Biochemist: The target is a DUF2470 domain-containing protein from Geotrichum candidum: MTQHSDSPIKTIDQLITYINKFHTLALYDLLIVHASVDIDPAAPTSHIRLLTIKPDRLILEYESAFFNLPVKARIPVNPPFPSVTDADTADVRARILDGLAREAAHDRGFVTTAPVTSYLLPTSFLELGVIVGTFLNVPPLRDYVFSHFLPDSVANSEVIRAIEYYPWLLFVSVMAIHATELVTLMRPLAYRARVAPEVKWRWYFATLTEGYPAIRRLKTLLK

The starting nanobody, numbered sequentially, is: QVQLQESGGGLVQAGGSLRLSCAASGITGIVIQMAWYRQTPGKQRERIAIIYIDGSTKYVDSVKGRFTISRDDAKNTMYLQMNSLIPEDTAVYYCNLSVLRNGYLDFFWGRGTQVTVSS

Modelled complex:
């Protein structure tokens, strides 16, 4: 991570560039918490950037819908950034800003300061088994498996015969449970975690096929 | 320079009313918005009402229909009329204002006033 001289953030200008590239949501959170500004980060006209980090304040620029022009907001930092050597200034300020960003995100009801842009593939036996079971629960496939891959003693059981008598009932019931988990658990979690649109549908599809295990897996990215 | 003075807080019985005032002095720009926040111990500040320079207002759901924010632009004073108070409204109430000057937006806070609603 830090074995390259260019990898760590060493200057305030590098810190500002890093924040503007990767943490614009944190800037929105700070602005909204401190300024009571009703701004939508997802709006097409939305624009924000960090201009300057001063010892006692941040200067942000955002597009004001009310004025129809860019406005510079001065966000106080209290207590002010500590005086440290020039070599340590960017690192100390980065750590303090990270704390402020987490606090602002928490105050707005979020659990992240940047979008979740990744999707984790399932790797546990439980998750893989649920995925396989969900696909094999489609009645034509399930009937094929039951007729070809189960011992006769199991295939002739009362449970299997009941499933075969109402071939779509189990499938619809499982899909209804997974859809309920999607709506009541995954969608709120994806909102609070600020899952990026480009991966959000993958998490939603995973919830339909896996149910709760997909929700638990997303939570591991949030710690 | 800019100073905010809250007044009107105190103890009131449930169902009662209070009127909070926030007087601003030392303003050297355009006040584009004024807001009331409240904070209960152990929780973060919550914006409960805001009024903009054009007179439009917004409220958090827990106070809609009970609280009314207004402003007197001539005196740079904001008011919060709080009716039908419930014990859950007990908090320190803060006023906040946003001032635009020379392209910069600055934010100022009052010291807070205690509101206590007894059951």
């Amino acid at each position: 991570m830090t074995q390259h001289s260019d990898s760590p953030i060493k200057t305030i200008d590098q810190l500002i560039t890093y924040i503007n590239k990767f943490h614009t949501l944190a800037l929105y959170d700070l602005l909204i918490v401190h300024a009571s500004v009703d701004i939508d980060p997802a709006a097409p006209t939305s624009h924000i950037r960090l201009l300057t980090i001063k010892p006692d304040r941040l200067i942000l620029e955002y597009e004001s819908a009310f004025f129809n022009l860019p406005v510079k907001a001065r966000i106080p930092v209290n207590p002010p950034f500590p005086s440290v050597t020039d070599a340590d200034t960017a690192d100390v300020r980065a750590r303090i800003l990270d704390g402020l960003a987490r606090e602002a995100a928490h105050d707005r009801g979020f659990v992240t300061t940047a979008p979740v842009t990744s999707y984790l593939l399932p790797t546990s036996f439980l998750e893989l088994g649920v995925i396989v079971g969900t696909f094999l629960n489609v009645p034509p496939l399930r009937d094929y498996v039951f007729s070809h891959f189960l011992p006769d003693s199991v295939a002739n059981s009362e449970v299997i015969r009941a499933i075969e008598y109402y071939p779509w009932l189990l499938f619809v019931s499982v899909m209804a449970i997974h859809a309920t988990e999607l709506v009541t658990l995954m969608r709120p979690l994806a909102y609070r975690a600020r899952v990026a649109p480009e991966v959000k549908w993958r998490w939603y599809f995973a919830t339909l096929t896996e149910g709760y295990p997909a929700i638990r897996r997303l939570k591991t990215l949030l710690k | 320079q800019v100073q905010l003075q809250e007044s009107g807080g105190g103890l009131v019985q449930a169902g009662g009313s209070l009127r909070l005032s926030c007087a601003a002095s030392g303003i050297t720009g355009i006040v584009i918005q004024m807001a009331w926040y409240r904070q209960t111990p152990g929780k973060q500040r919550e914006r409960i009402a805001i009024i903009y320079i054009d007179g439009s207002t917004k409220y958090v759901d827990s106070v809609k229909g009970r609280f009314t924010i207004s402003r007197d632009d001539a005196k740079n004073t904001m008011y919060l009329q709080m009716n039908s108070l419930i014990p859950e409204d007990t908090a320190v109430y803060y006023c906040n204002l946003s001032v635009l000057r020379n392209g910069y937006l600055d934010f100022f806070w009052g010291r807070g006033t205690q509101v206590t609603v007894s059951s």

All structures and binding effects here come from computation rather than measurement.

What does Y104W/F107Q do to the nanobody?

Structural biologist: The modelled interaction gets much stronger. Trp104, like the tyrosine, lies against target Ile59, Lys72 and Arg74, perhaps covering them better with its larger ring. Gln107 gives up phenylalanine's contacts with target Ala73, Arg74 and Ile75 but hydrogen-bonds to the Ala35 backbone. Either edit could be responsible, and both enter the parent sequence.

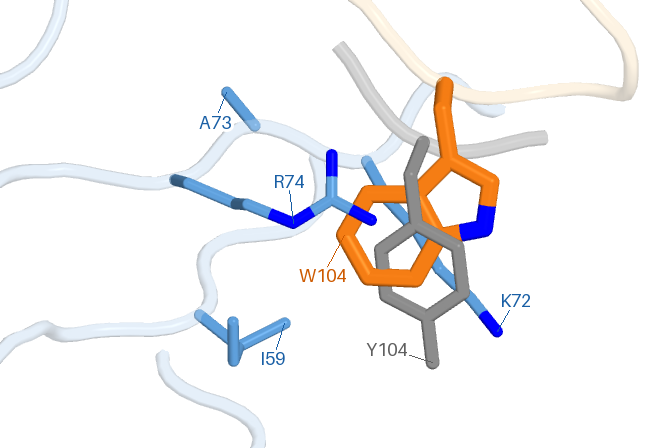
Y104W, with the old side chain gray, the new one orange, and target Ile59, Lys72 and Arg74 blue. In every panel, a dashed line is a polar contact in that particular model; the text follows the consensus of the predictions, so the two can differ.

Biochemist: What about adding I53L/L100I/R101E?

Structural biologist: That is computed to be favorable, and it becomes the parent sequence. Leu53 still meets target Phe66, Ile100 still meets Phe67 and Val71, and neither residue at 101 has a lasting contact. Binder Tyr52 gains a hydrogen bond to the target's Ser36 backbone. The reshaped aliphatic side chains may fit their hydrophobic partners better.

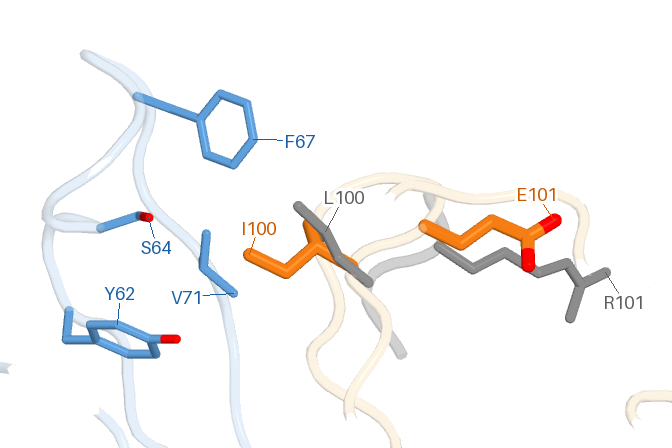
L100I/R101E, shown with target Tyr62, Phe67 and Val71.

Biochemist: How does I30V/Y52N/G103S compare?

Structural biologist: It is inferior by the score. Asn52 touches target Phe66, abandoning tyrosine's contacts with Ser36 and Asp38, possibly for lack of reach. Val30 still meets target Phe67, and Ser103 retains the backbone hydrogen bond to Lys72.

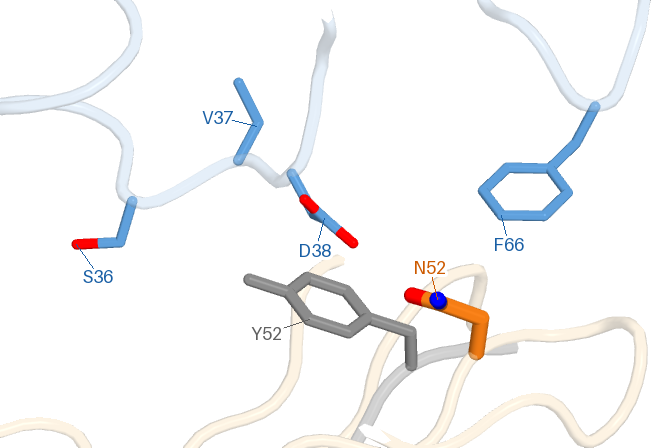
Y52N beside target Ser36, Asp38 and Phe66.

Biochemist: And Y52H/L105P?

Structural biologist: This candidate is predicted to be strongly deleterious, and it cannot be placed reliably on the target. In the parent sequence, Leu105 rests against target Tyr62 and Ala73 and pairs with the Lys72 backbone. Proline lacks an amide hydrogen and could break that pairing, though losing binder Tyr52 may also matter.

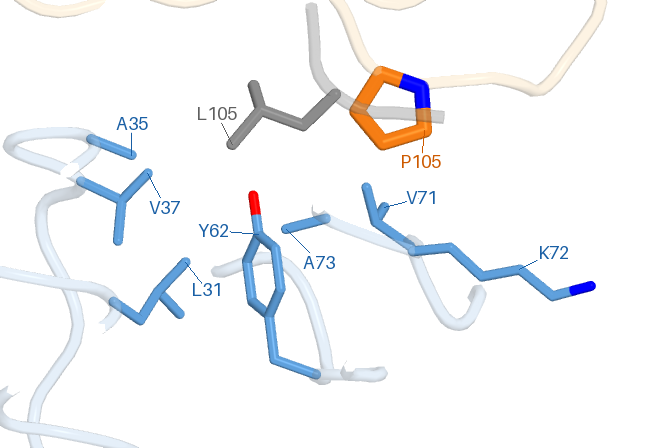
L105P laid onto the parent's pose, near target Tyr62, Lys72 and Ala73.

Biochemist: What happens with L53V/G103E/W104L?

Structural biologist: The modelled interaction gets much weaker. Leu104 keeps target Lys72 and Arg74 but no longer reaches Ile59, suggesting that this surface suits a broad ring. Val53 and Glu103 preserve their predecessors' contacts, while binder Arg47 and Tyr52 lose their hydrogen bonds to target Ser36.

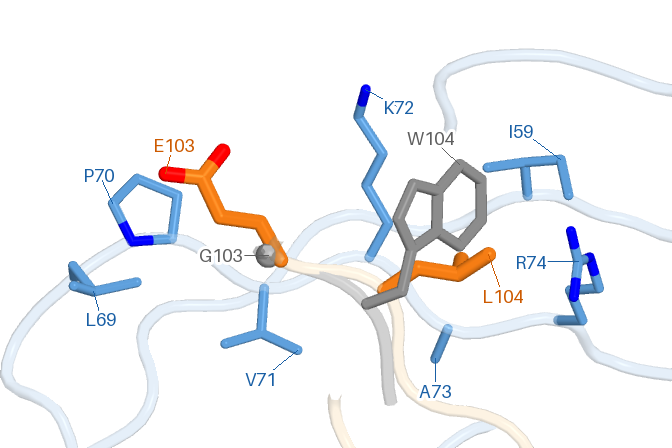
G103E/W104L with target Ile59, Lys72 and Arg74.

Biochemist: What if L53I/I100L/W104Y restores those starting residues?

Structural biologist: The reversal is computed to be unfavorable. Leu100 keeps target Phe67 but loses Val71, and binder Ile30 lets go of Phe67. Ile53 and Tyr104 keep the same partners. Looser hydrophobic packing is a plausible cause, although no edit is isolated.

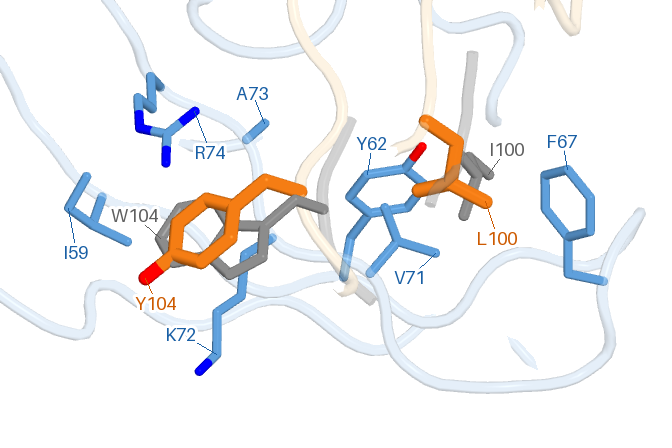
I100L/W104Y with target Ile59, Phe67, Val71 and Arg74.

Biochemist: How does I50L/L53Y fare?

Structural biologist: By the score, it is inferior. Binder position 50 goes from grazing target Ser36 to grazing Asp38, and Tyr53 takes over leucine's contact with Phe66. Nearby hydrogen bonds rearrange, but the contacts offer no clear explanation.

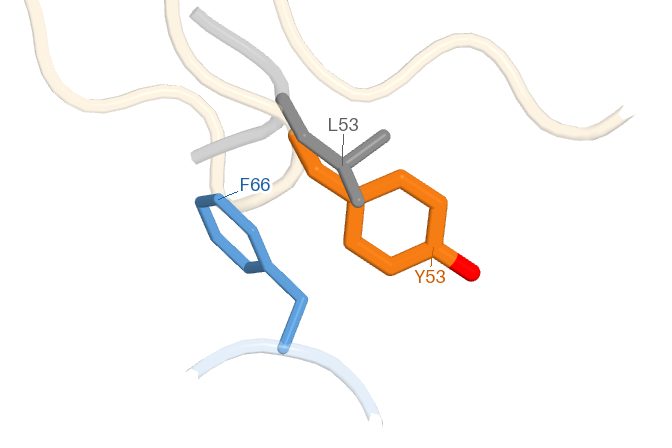
L53Y next to target Phe66.

Biochemist: And L53I/D54R/S98R?

Structural biologist: It is predicted to be deleterious. Where Ser98 only brushes target Ala35, Arg98 lies against it and hydrogen-bonds to the His34 and Ala35 backbones. Ile53 and Arg54 still meet target Phe66. The contacts don't explain the decline, though added positive charge or the cost of burying arginine might.

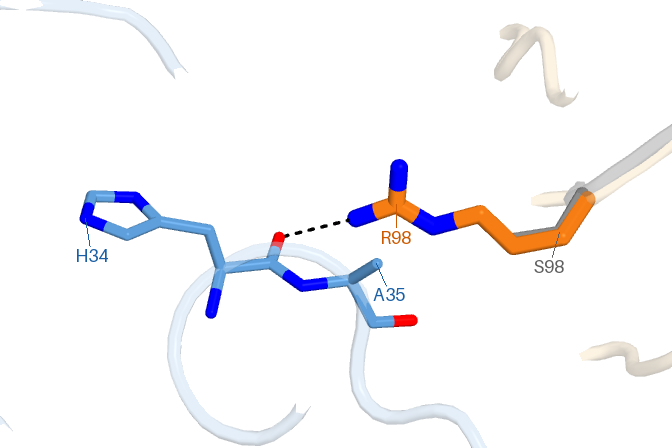
S98R beside target His34 and Ala35.

Biochemist: What do the aromatic edits Y52W/L53F/I100F give?

Structural biologist: A much weaker modelled interaction. Phe100 adds target Leu69 to Phe67 and Val71, and Phe53 stays on Phe66. However, Trp52 keeps only target Asp38, losing the Ser36 hydrogen bond, and binder Arg47 loses its Ser36 bond too. The combined bulk may disturb how the nanobody sits.

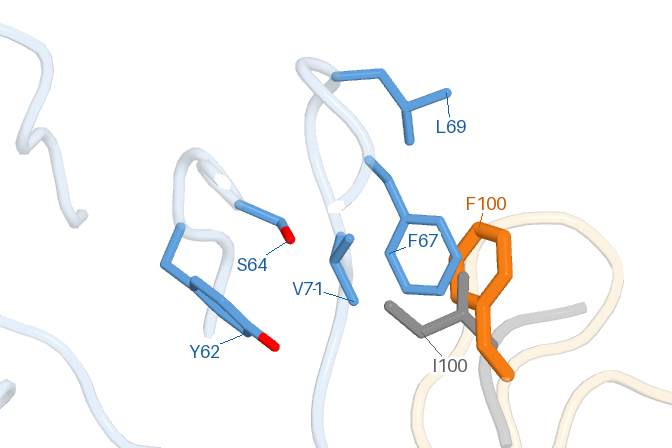
I100F among target Phe67, Leu69 and Val71.

Biochemist: What about T57I/S98L?

Structural biologist: That is predicted to be roughly neutral, so the parent sequence stands. Binder position 57 has no stable contact either way, while Leu98 reaches target Val37. Binder Arg47 trades target Ser36 for a salt bridge with Asp38, and binder Gln33 loses its Ala35 bond, so gains and losses may cancel.

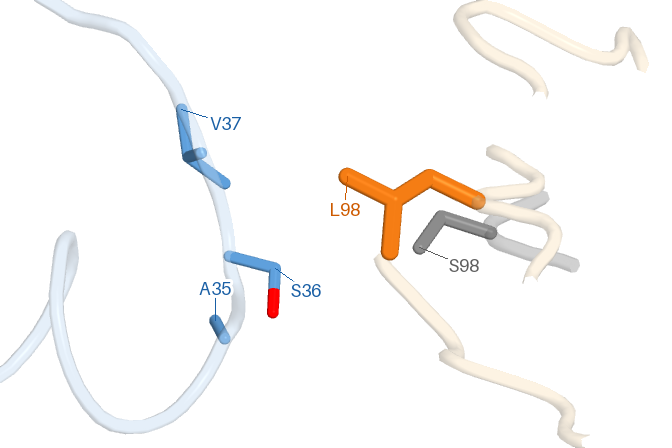
S98L near target Ala35, Ser36 and Val37.

Biochemist: And I100L/G103S?

Structural biologist: The pair is computed to be unfavorable. Leu100 still touches target Phe67 and Val71, and Ser103 still pairs with Lys72. Elsewhere, binder Ile30 and Arg47 lose target Phe67 and Ser36, respectively. Altered branching or the loss of glycine's flexibility could shift the fit.

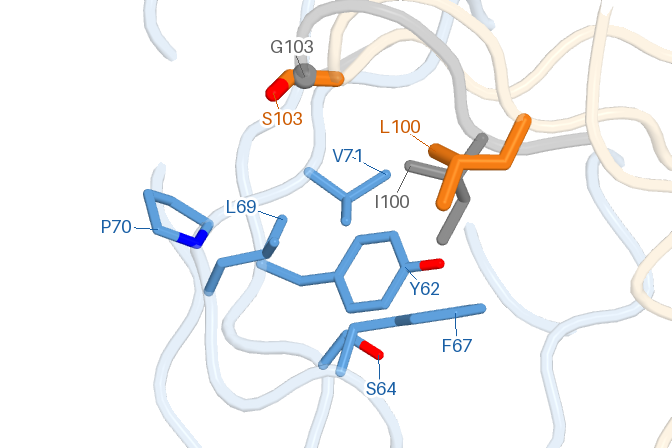
I100L/G103S with target Phe67, Pro70 and Val71.

Biochemist: Where does L53W/G103I/Q107Y land?

Structural biologist: It is far inferior by the score. Gln107 only skims target His34 and Ala35 in the parent sequence, whereas Tyr107 presses against both and bonds to the Arg74 backbone. Ile103 adds packing against target Lys72, and Trp53 keeps Phe66. Yet binder Arg47 and Tyr52 lose their bonds to target Ser36, perhaps because the larger residues displace the nanobody.

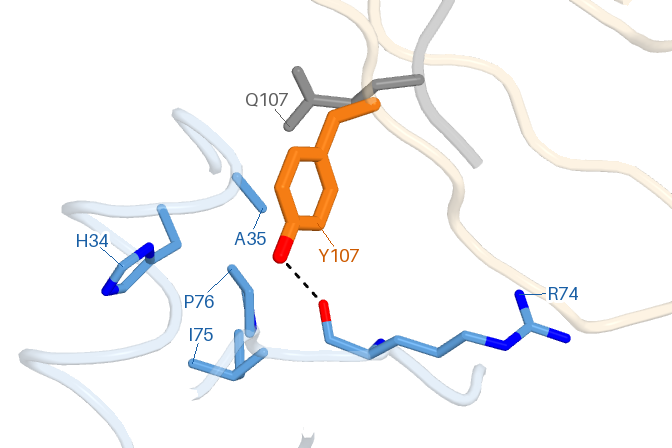
Q107Y beside target His34, Ala35 and Arg74.

Biochemist: What does Y52P/I100L do?

Structural biologist: It is computed to be highly unfavorable. Leu100 retains isoleucine's partners, but Pro52 offers nothing in place of tyrosine's contacts with target Ser36 and Asp38. Binder Gln33 also loses its bond to target Ala35, so proline may distort the surrounding backbone.

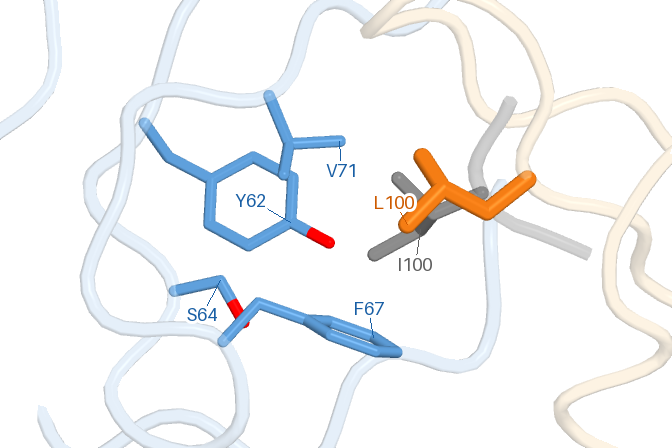
I100L near target Tyr62, Phe67 and Val71.

Biochemist: How about I100V/L105I?

Structural biologist: The modelled interaction weakens. The shorter Val100 holds target Phe67 but loses Val71, which binder Ile105 picks up while keeping leucine's contacts. Hydrogen bonds from binder Gln33 to Ala35 and Arg47 to Ser36 disappear, suggesting that even conservative edits affect the wider fit.

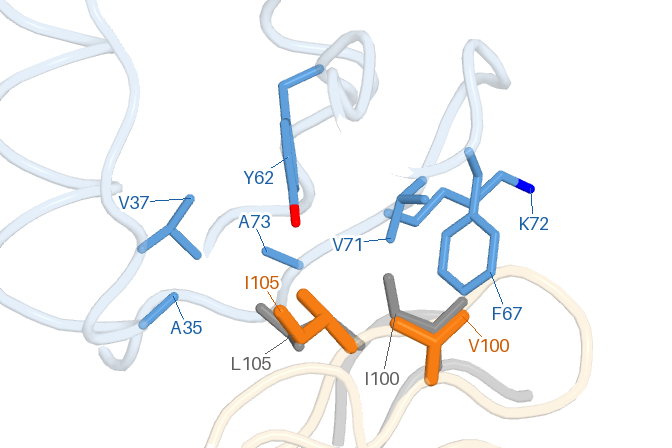
I100V/L105I with target Tyr62, Phe67, Val71 and Ala73.

Biochemist: And I50F/Y52M/D54Y?

Structural biologist: This candidate is predicted to be deleterious. Phe50 finds no steady partner, and Tyr54 meets target Phe66 as aspartate does. Met52 also turns to Phe66, leaving target Ser36 and Asp38, which again points to a role for tyrosine's ring and hydroxyl at 52.

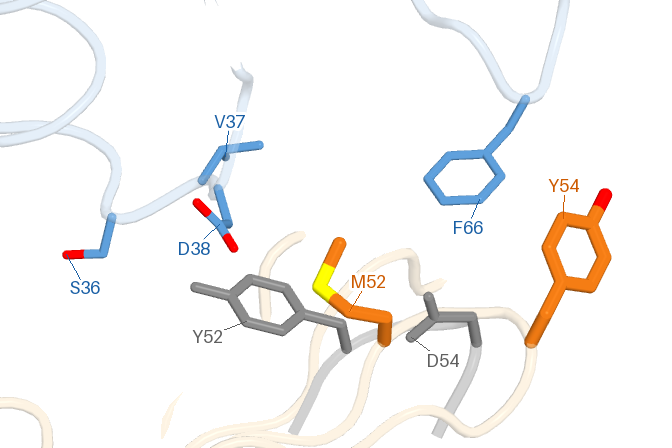
Y52M/D54Y near target Ser36, Asp38 and Phe66.

Biochemist: What comes of I100P/G103D?

Structural biologist: It is far inferior by the score, with no trustworthy bound arrangement. In the parent sequence, Ile100 covers target Phe67 and Val71 while Gly103 pairs with Lys72. Adding proline and removing glycine might prevent the loop from taking that shape.

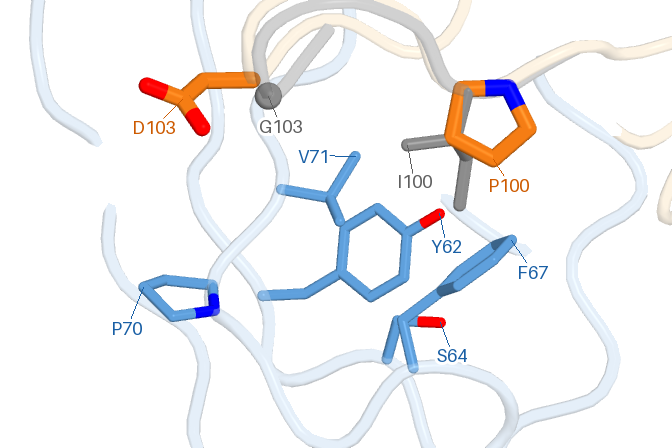
I100P/G103D shown with target Phe67, Pro70 and Val71.

Biochemist: And I30Y/I100M/G103W?

Structural biologist: The set is predicted to be strongly deleterious, and its placement is too uncertain to assign contacts. Binder Ile30 and Ile100 normally share target Phe67, while Gly103 lies along the Lys72 backbone. Large rings at 30 and 103 could crowd this region.

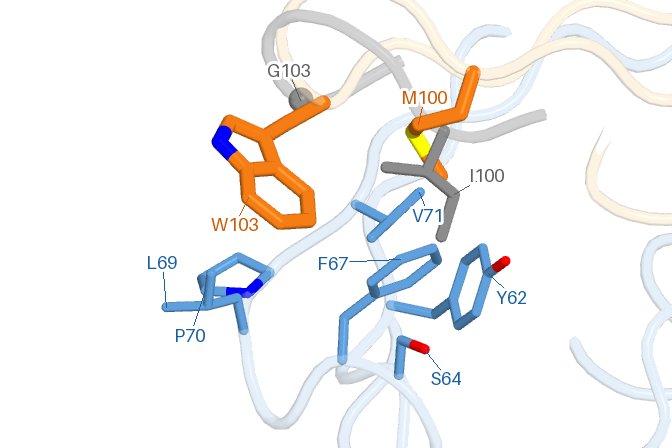
I100M/G103W shown with target Phe67, Leu69 and Val71.

Biochemist: Which candidate is best overall?

Structural biologist: The one carrying I53L/L100I/R101E/Y104W/F107Q, which is far superior to the start by the score and has a moderately confident predicted interface: QVQLQESGGGLVQAGGSLRLSCAASGITGIVIQMAWYRQTPGKQRERIAIIYLDGSTKYVDSVKGRFTISRDDAKNTMYLQMNSLIPEDTAVYYCNLSVIENGWLDQFWGRGTQVTVSS

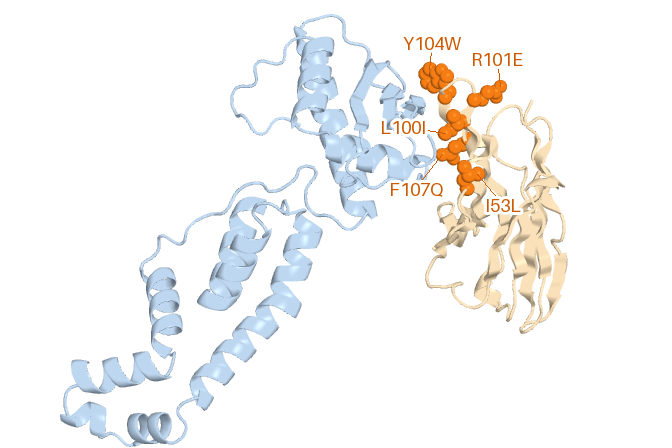
The final complex, with the target pale blue, the binder pale orange and side chains that differ from the start as orange spheres.

Biochemist: So what does this target want from a binder?

Structural biologist: The predictions favor a CDR3 loop that pairs with the target's Lys72 backbone through Gly103 and Leu105, with that leucine against target Tyr62 and Ala73. Beside it, they favor a broad aromatic, Trp104, over target Ile59, Lys72 and Arg74, while binder Asp106 forms a salt bridge with Arg74.

Medium-sized aliphatic residues appear to suit the target's phenylalanines: Ile30 and Ile100 at Phe67, and Leu53 at Phe66. Binder Gln33, Arg47 and Tyr52 supply hydrogen bonds around target Ala35 and Ser36.

The predictions argue against replacing Tyr52 or Gly103, putting proline at 52, 100 or 105, and placing aromatics at 53, although all these trends come from combined edits. They favor preserving the hydrophobic and polar contacts together over adding bulk to gain new ones.